Mutating a minibinder against a Patescibacteria nucleotidyl transferase domain protein

The target was a polymerase nucleotidyl transferase domain-containing protein from the Patescibacteria group.

Target sequence: MDLQTIKQQALPVLKKHRVSRAAVFGSAVQGEMTAESDVDFLVELPNDVHGFDYIALKLDLEDELKKSLGRDVDVVEYKLIKPSLKSYILPTQMPIY

Starting binder sequence: MESKEKRKARYFIQNPEEVAEHSGAKNPYEMVKILREGLGLSDEELEELRKKKGFEPEDNEEFYEVLLELVAEKYGLEEVLEEALQ

Computed backbone of the complex, before any changes:
Amino acid sequence: MDLQTIKQQALPVLKKHRVSRAAVFGSAVQGEMTAESDVDFLVELPNDVHGFDYIALKLDLEDELKKSLGRDVDVVEYKLIKPSLKSYILPTQMPIY
Amino acid sequence: MESKEKRKARYFIQNPEEVAEHSGAKNPYEMVKILREGLGLSDEELEELRKKKGFEPEDNEEFYEVLLELVAEKYGLEEVLEEALQ
Repeated sequence: MDLQTIKQQALPVLKKHRVSRAAVFGSAVQGEMTAESDVDFLVELPNDVHGFDYIALKLDLEDELKKSLGRDVDVVEYKLIKPSLKSYILPTQMPIY
Repeated sequence: MESKEKRKARYFIQNPEEVAEHSGAKNPYEMVKILREGLGLSDEELEELRKKKGFEPEDNEEFYEVLLELVAEKYGLEEVLEEALQ
């Protein structure tokens, strides 16, 4: 599965969940993706969703991305990237929007 | 089969910092109230928490840890919590 297909399949799901910024990172961007590889997403989630609603949003987003792409996904928020990993993740991201 | 409530409880236990960042709470008491309602904890369960740990519901950083323990006990996720805390 190439990056253009990932973008096309993910875009409507991301928009449905009010994601304001999104990118792909990890093996899919680095040419290391296998048929069993997860797709790693960076996202910016709405600021007005809290507590229980936040958990539901996060789980629904992951479930729908998995269904759309036919493979497991990992969703990481930009504001929650571990500081030790920022230097590896941010320079290698491929923006979806 | 895992219920919707148990799945959310597992997420909370595994990602307490993410949930805290998105709590909308200004203090620990407000956070407990928000999470209690979302996780389906009764007033009785909250009172048991207070008695077990000996503090008022409106204070404290420690209350968050106790809340994680209560949620884990309620949903049978004690091993998940142990792994998350290392």

All structures and effects on binding described here were predicted by computer, and none was measured.

The first step was Phe12Leu, in the binder's first helix. The variant was predicted to bring no gain and no loss in binding. Phe12 only grazed the target's Ile55, and leucine did the same. With so little contact to lose, one hydrophobic side chain could apparently stand in for another. The starting design remained the running best.

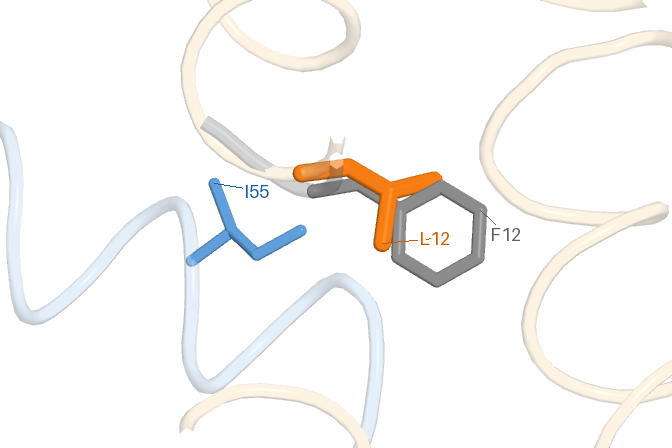
Phe12Leu beside the target's Ile55, with the old side chain in gray, the new one in orange and target residues in blue. In every panel, a dashed line is a polar contact in that particular model; only those that persist from model to model count as bonds in the text.

The next step, Tyr11Trp/Val19Ile, probably left the binder holding the target less tightly, and was not kept. Tyr11 had rested against the target's Ile55, Lys58 and Leu59 and hydrogen-bonded to Lys58, while Val19, in the second helix, also met Ile55. The variant could not be placed reliably on the target. Enlarging two neighbors of Ile55 may have crowded it, though neither mutation could be blamed alone.

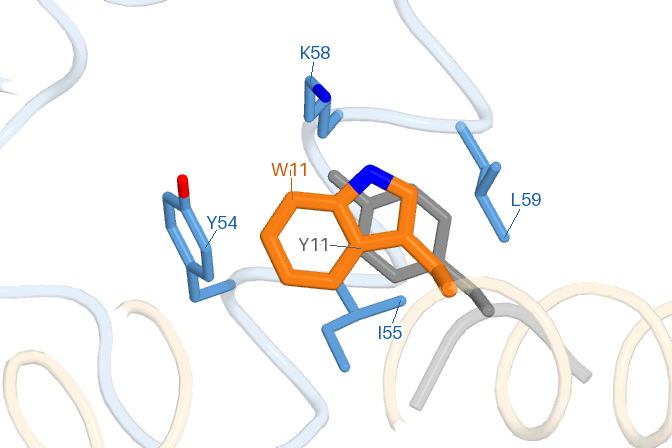
Tyr11Trp with the target's Tyr54, Ile55, Lys58 and Leu59.

In terms of predicted binding, Ile34Leu put the binder on par with the running best. Ile34, in the third helix, brushed the target's Gly51, whereas leucine made no lasting contact. So faint a touch seemed to matter little, and isoleucine stayed.

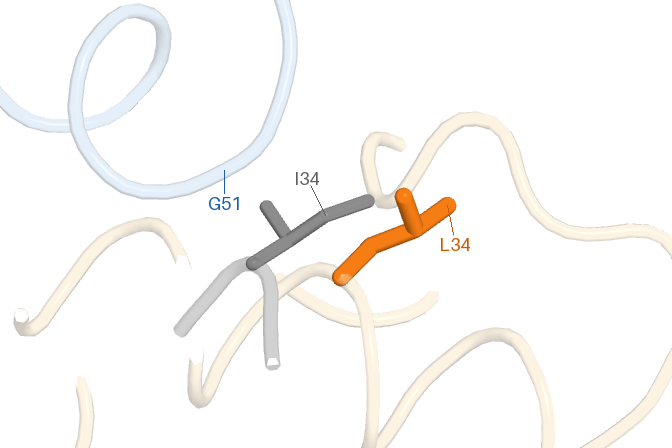
Ile34Leu near the target's Gly51.

The Arg7Gln/Glu21Pro variant was predicted to bind worse and was dropped. Arg7, in the first helix, had lain against the target's Leu59 and formed a salt bridge with Asp63. Glu21, in the second, had rested on the target's Lys79 and Leu80. No dependable model of the complex emerged. Glutamine cannot form a salt bridge and proline tends to disrupt helices, so either mutation could have been responsible.

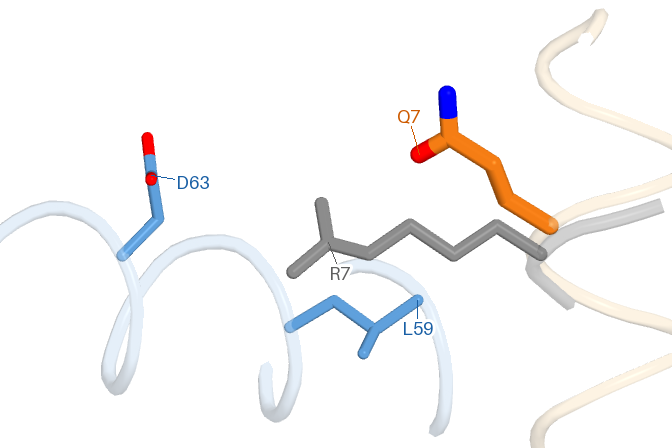
Arg7Gln with the target's Leu59 and Asp63.

Arg7Lys, tried alone, probably weakened binding relative to the running best, and was discarded. The variant's position on the target was uncertain even though the positive charge was preserved. Arginine reaches farther than lysine and ends in a flat group that can donate several hydrogen bonds, which may have let it lie along the target's Leu59 while pairing with Asp63.

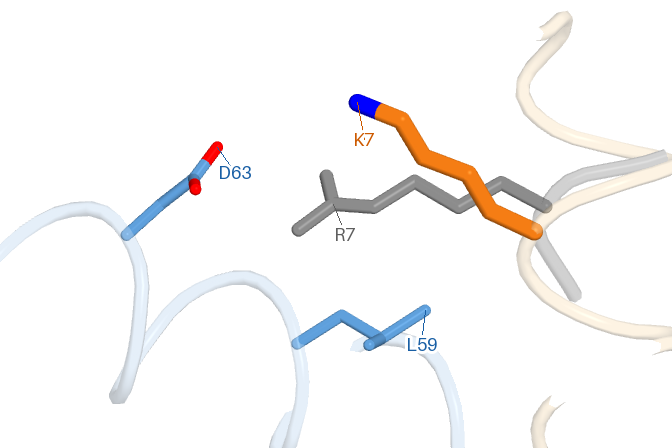
Arg7Lys with the target's Leu59 and Asp63.

For binding the target, Ser23Asn was predicted to make the binder superior to the running best, which it replaced. Ser23, in the second helix, had only skimmed the target's loop at His50 and Gly51. Asparagine hydrogen-bonded to the backbone of Gly51, a natural partner for a short amide because glycine has no side chain to block the approach.

The interface also shifted elsewhere. The binder's Phe12 settled onto the target's Phe52 and Ile55, and its Lys8 met Ala56. The binder's Glu18 no longer sat close to the like charge of the target's Glu77, although its His22 lost a backbone hydrogen bond with His50. The gain may have come from this broader reseating as well as from the new bond.

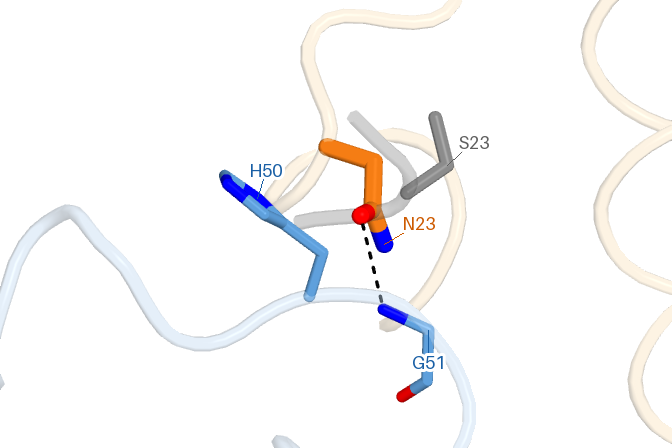
Ser23Asn with the target's His50 and Gly51.

The Asn23Met variant was predicted to bind far worse and was dropped. Methionine gave up the bond to the target's Gly51 and leaned on Phe52 instead. The binder's Arg7, Lys8 and Phe12 lost their packing against the target's Leu59, Ala56 and Ile55, respectively, and its Glu18 again approached Glu77. New hydrogen bonds from the binder's His22 to Gly51 and Lys79 did not compensate. An added hydrophobic contact had apparently come at the cost of the first helix's fit.

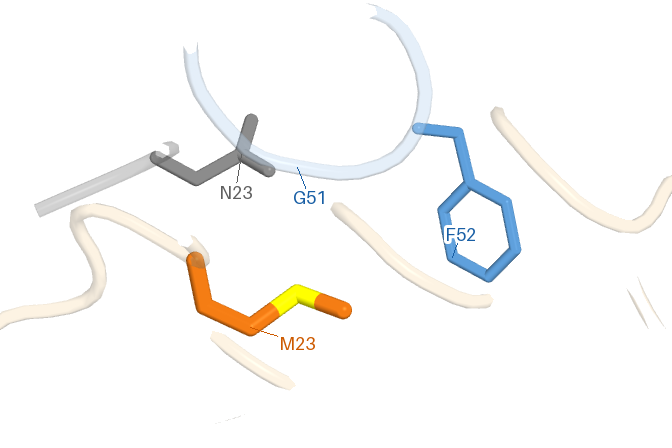
Asn23Met with the target's Gly51 and Phe52, the old binder laid onto the new pose.

Asn23Lys probably left the binder gripping the target much less tightly, and was also set aside. No reliable binding arrangement was found. Lysine can donate hydrogen bonds, but its long, charged side chain was presumably a poor match for the spot where asparagine met the backbone of the target's Gly51.

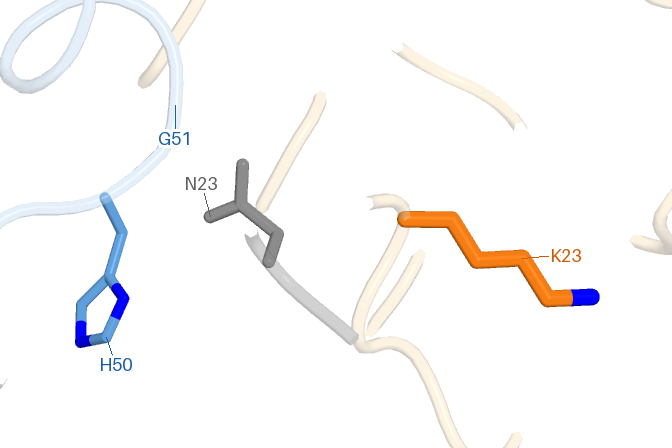
Asn23Lys with the target's His50 and Gly51, the variant laid onto the earlier design's pose.

In predicted binding, Arg7His/Asn23His made the binder far inferior to the running best, and it went no further. The complex could not be modelled with confidence. Histidine is shorter than arginine and mostly uncharged, so it was unlikely to keep the salt bridge to the target's Asp63, and its ring is bulkier than the amide that had reached Gly51. The step could not separate these effects.

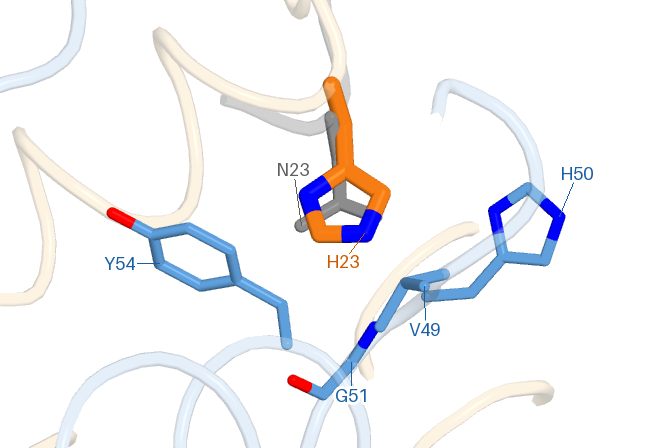
Asn23His with the target's Val49, His50, Gly51 and Tyr54.

The Tyr11Val variant was another to drop, with much weaker predicted binding and no trustworthy placement on the target. Tyrosine had spanned the target's Ile55, Lys58 and Leu59 and offered a hydrogen bond to Lys58. Valine is hydrophobic but probably too short to cover that surface, and its branched shape is less suited to a helix.

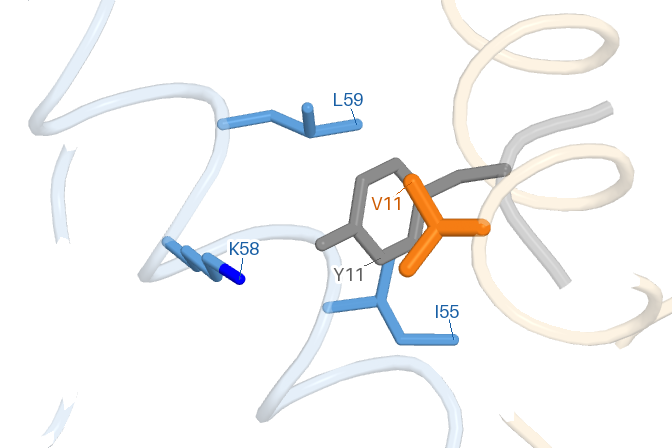
Tyr11Val with the target's Ile55, Lys58 and Leu59.

Tyr11Asp/Gly38Met probably loosened binding greatly, and neither mutation was kept. The models gave no firm position for this variant. Aspartate might in principle pair with the target's Lys58, but it removed the ring that covered Ile55 and Leu59. Gly38, in the third helix, had lain just within reach of the target's Phe52, where methionine may not have fitted. Losing tyrosine was a plausible cause, given the valine result, but was not isolated here.

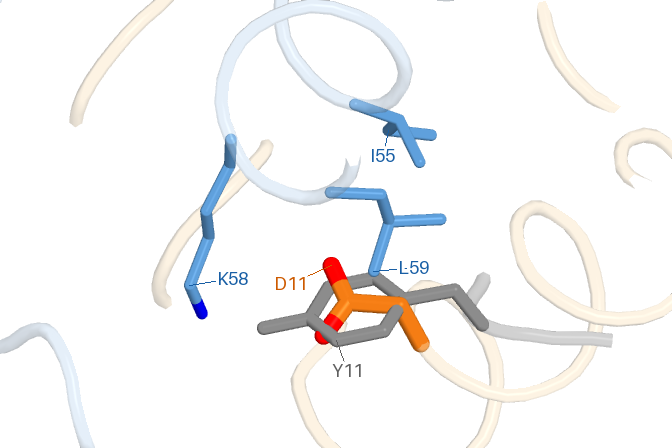
Tyr11Asp with the target's Ile55, Lys58 and Leu59.

As a partner for the target, the binder carrying Phe12Met was predicted to be far inferior to the running best. It had no well-defined binding arrangement and was discarded. Since Ser23Asn, Phe12 had been nestled against the target's Phe52 and Ile55, where flexible methionine may have been a poor substitute for a flat ring. Leucine had been tolerated when this position hardly met the target, so the contrast could reflect either the side chain or the changed surroundings.

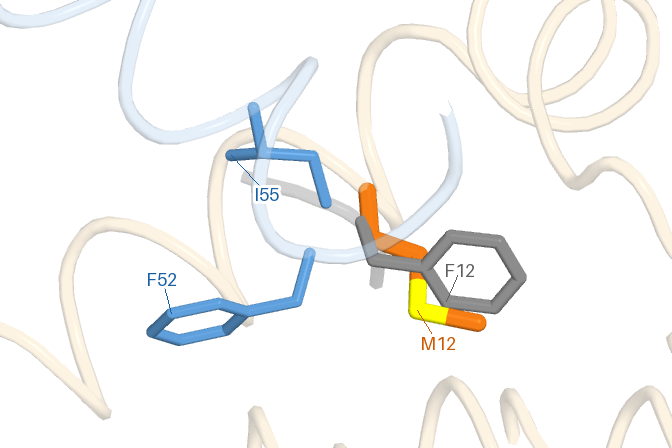
Phe12Met with the target's Phe52 and Ile55.

The Asn23Leu variant was predicted to bind far worse, could not be positioned reliably, and was dropped. Leucine is close to asparagine in size and shape, but its side chain cannot hydrogen-bond to the target's Gly51. Together with the methionine and lysine results, this suggested that the position needed both compactness and polarity.

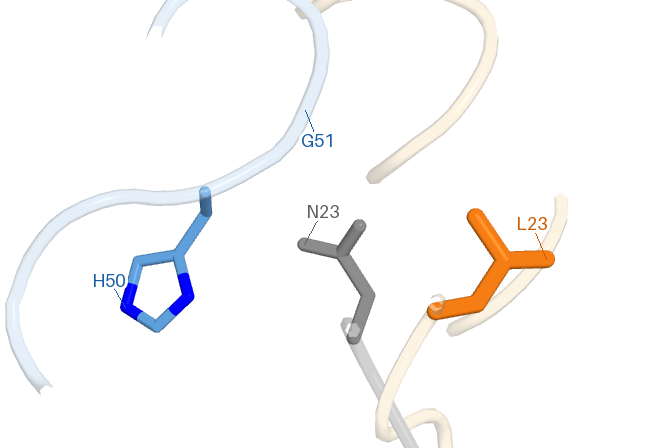
Asn23Leu with the target's His50 and Gly51, the variant laid onto the earlier design's pose.

Lys8Glu/Glu83Lys probably left the binder holding the target more tightly, and both mutations joined Ser23Asn in the running best. Lys8, in the first helix, had touched the target's Ile55 and Ala56. Glutamate kept those contacts and added Phe52, while the binder's Tyr11 lost its hydrogen bond to Lys58. Position 83, in the sixth helix, had no lasting contact with the target before or after. The extra packing offered one explanation, but altered charge patterns within the binder could also have contributed, and neither mutation was tested alone.

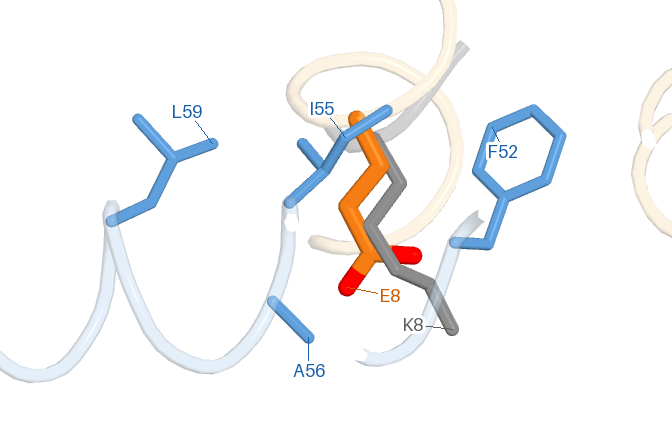
Lys8Glu with the target's Phe52, Ile55, Ala56 and Leu59.

In terms of binding, Lys4Arg presumably made the binder inferior to the running best, and lysine was retained. Lys4, early in the first helix, had only lightly touched the target's Asp60. Arginine formed a salt bridge with it and a hydrogen bond to the backbone of Ala56, and the binder's Leu39 met Phe52. However, the binder's Phe12 lost contact with Ile55, and its Asn23 with His50. The new polar bonds may not have repaid the packing lost elsewhere.

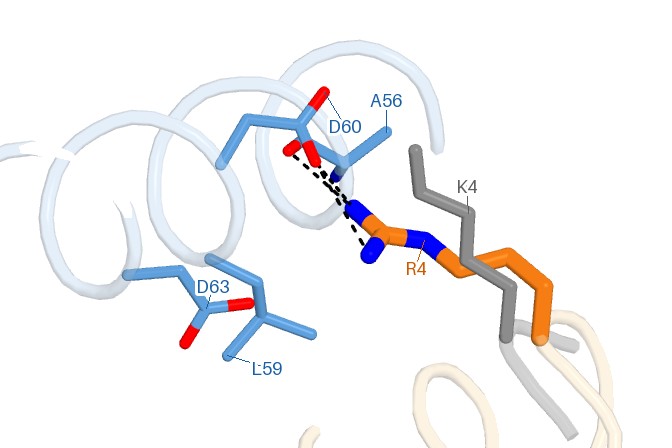
Lys4Arg with the target's Ala56, Leu59, Asp60 and Asp63.

The Ala9Val variant was a keeper, predicted to bind better, and became the running best. Ala9, in the first helix, had scarcely reached the target's Phe52, whereas valine sat against it. The slightly larger hydrophobic side chain probably filled spare room beside the aromatic ring, and it did so without displacing other contacts.

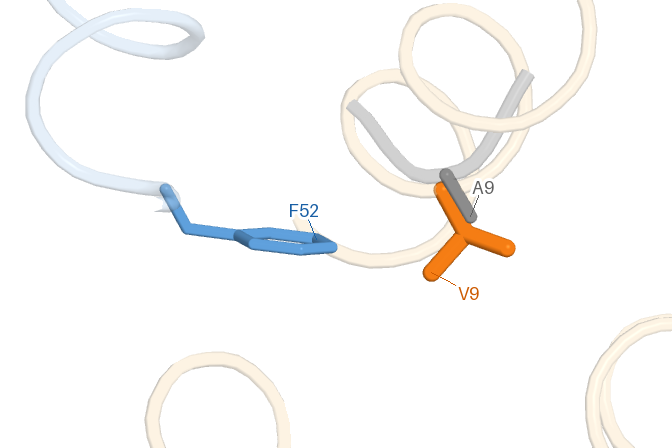
Ala9Val beside the target's Phe52.

Lys4Arg/Gln14Glu probably left binding about as tight as before, and was not carried forward. In the running best, Lys4 now formed its own salt bridge with the target's Asp60. Arginine kept that bridge and again bonded to the backbone of Ala56, and the binder's Tyr11 regained its bond to Lys58. Position 14, in the first helix, made no lasting target contact in either form. Arginine had thus added bonds in both settings without a predicted gain, though the milder outcome here could have been due to Gln14Glu or to the presence of Val9.

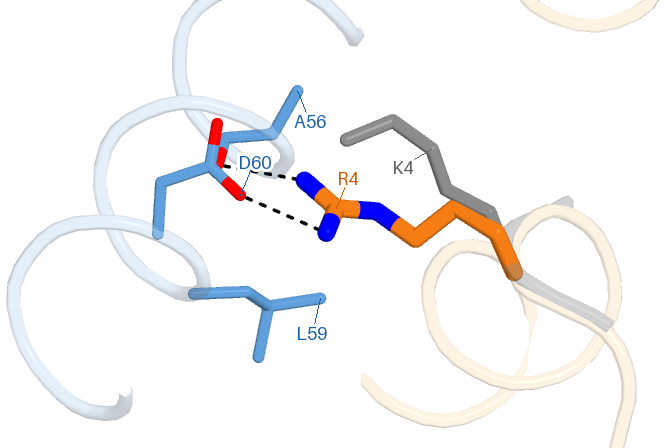
Lys4Arg with the target's Ala56, Leu59 and Asp60.

For predicted binding, Val80Glu/Glu82Lys put the binder level with the running best, which stayed unchanged. Both positions lay in the sixth helix, and neither engaged the target steadily before or after. The hydrogen bond from the binder's Tyr11 to the target's Lys58 reappeared without evident benefit, hinting that this tyrosine mattered more for its ring than for its hydroxyl.

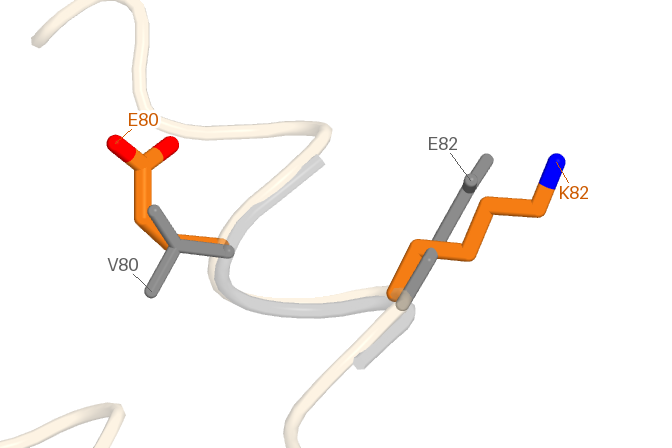
Val80Glu/Glu82Lys, with no target residue close enough to be drawn.

The Leu35Phe variant was predicted to bind worse and was dropped. Leu35, in the third helix, had pressed against the target's Phe52, but phenylalanine made no stable contact with the target. The larger, stiffer side chain probably could not fit where leucine had, so no aromatic pairing formed.

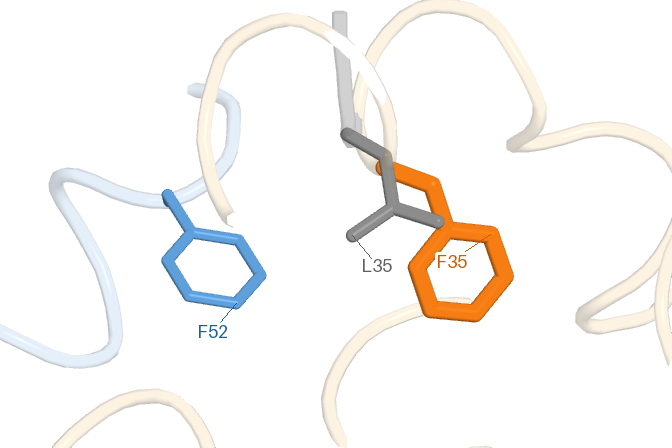
Leu35Phe near the target's Phe52.

The best design overall carried Lys8Glu, Ala9Val, Ser23Asn and Glu83Lys. It was predicted to bind far better than the starting design, with a confidently modelled interface.

Final binder sequence: MESKEKREVRYFIQNPEEVAEHNGAKNPYEMVKILREGLGLSDEELEELRKKKGFEPEDNEEFYEVLLELVAEKYGLEEVLEKALQ

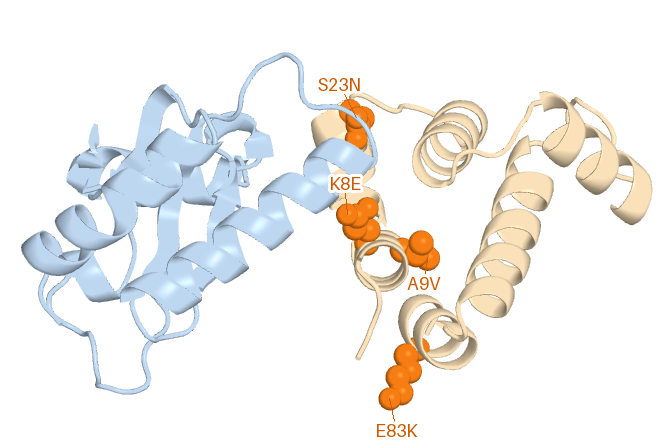
The whole final complex, with the target in pale blue, the binder in pale orange and the side chains that differ from the start as orange spheres.

Taken together, the predictions favored close, mostly hydrophobic packing around the target's Phe52 and Ile55. The binder's Val9, Phe12, Ile34 and Leu35 surrounded Phe52, joined by Glu8, while Glu8, Tyr11, Phe12 and Val19 met Ile55. Tyrosine was the preferred side chain at position 11, where its ring also covered the target's Lys58 and Leu59. Size had to suit each spot: a little more bulk helped at position 9, whereas phenylalanine at 35 did not.

Around that patch, the predictions favored specific polar partners: a compact asparagine at binder position 23 for the backbone of the target's Gly51, arginine at 7 for Leu59 and Asp63, and lysine at 4, which sufficed for Asp60. The binder's Glu18 and His22 hydrogen-bonded to the target's Tyr54 and Glu77, respectively, though neither was varied. The changes to avoid, by these predictions, were long or hydrophobic side chains at 23, shorter ones at 7 or 11, methionine at 12, and new contacts gained at the expense of the first helix's packing on the target.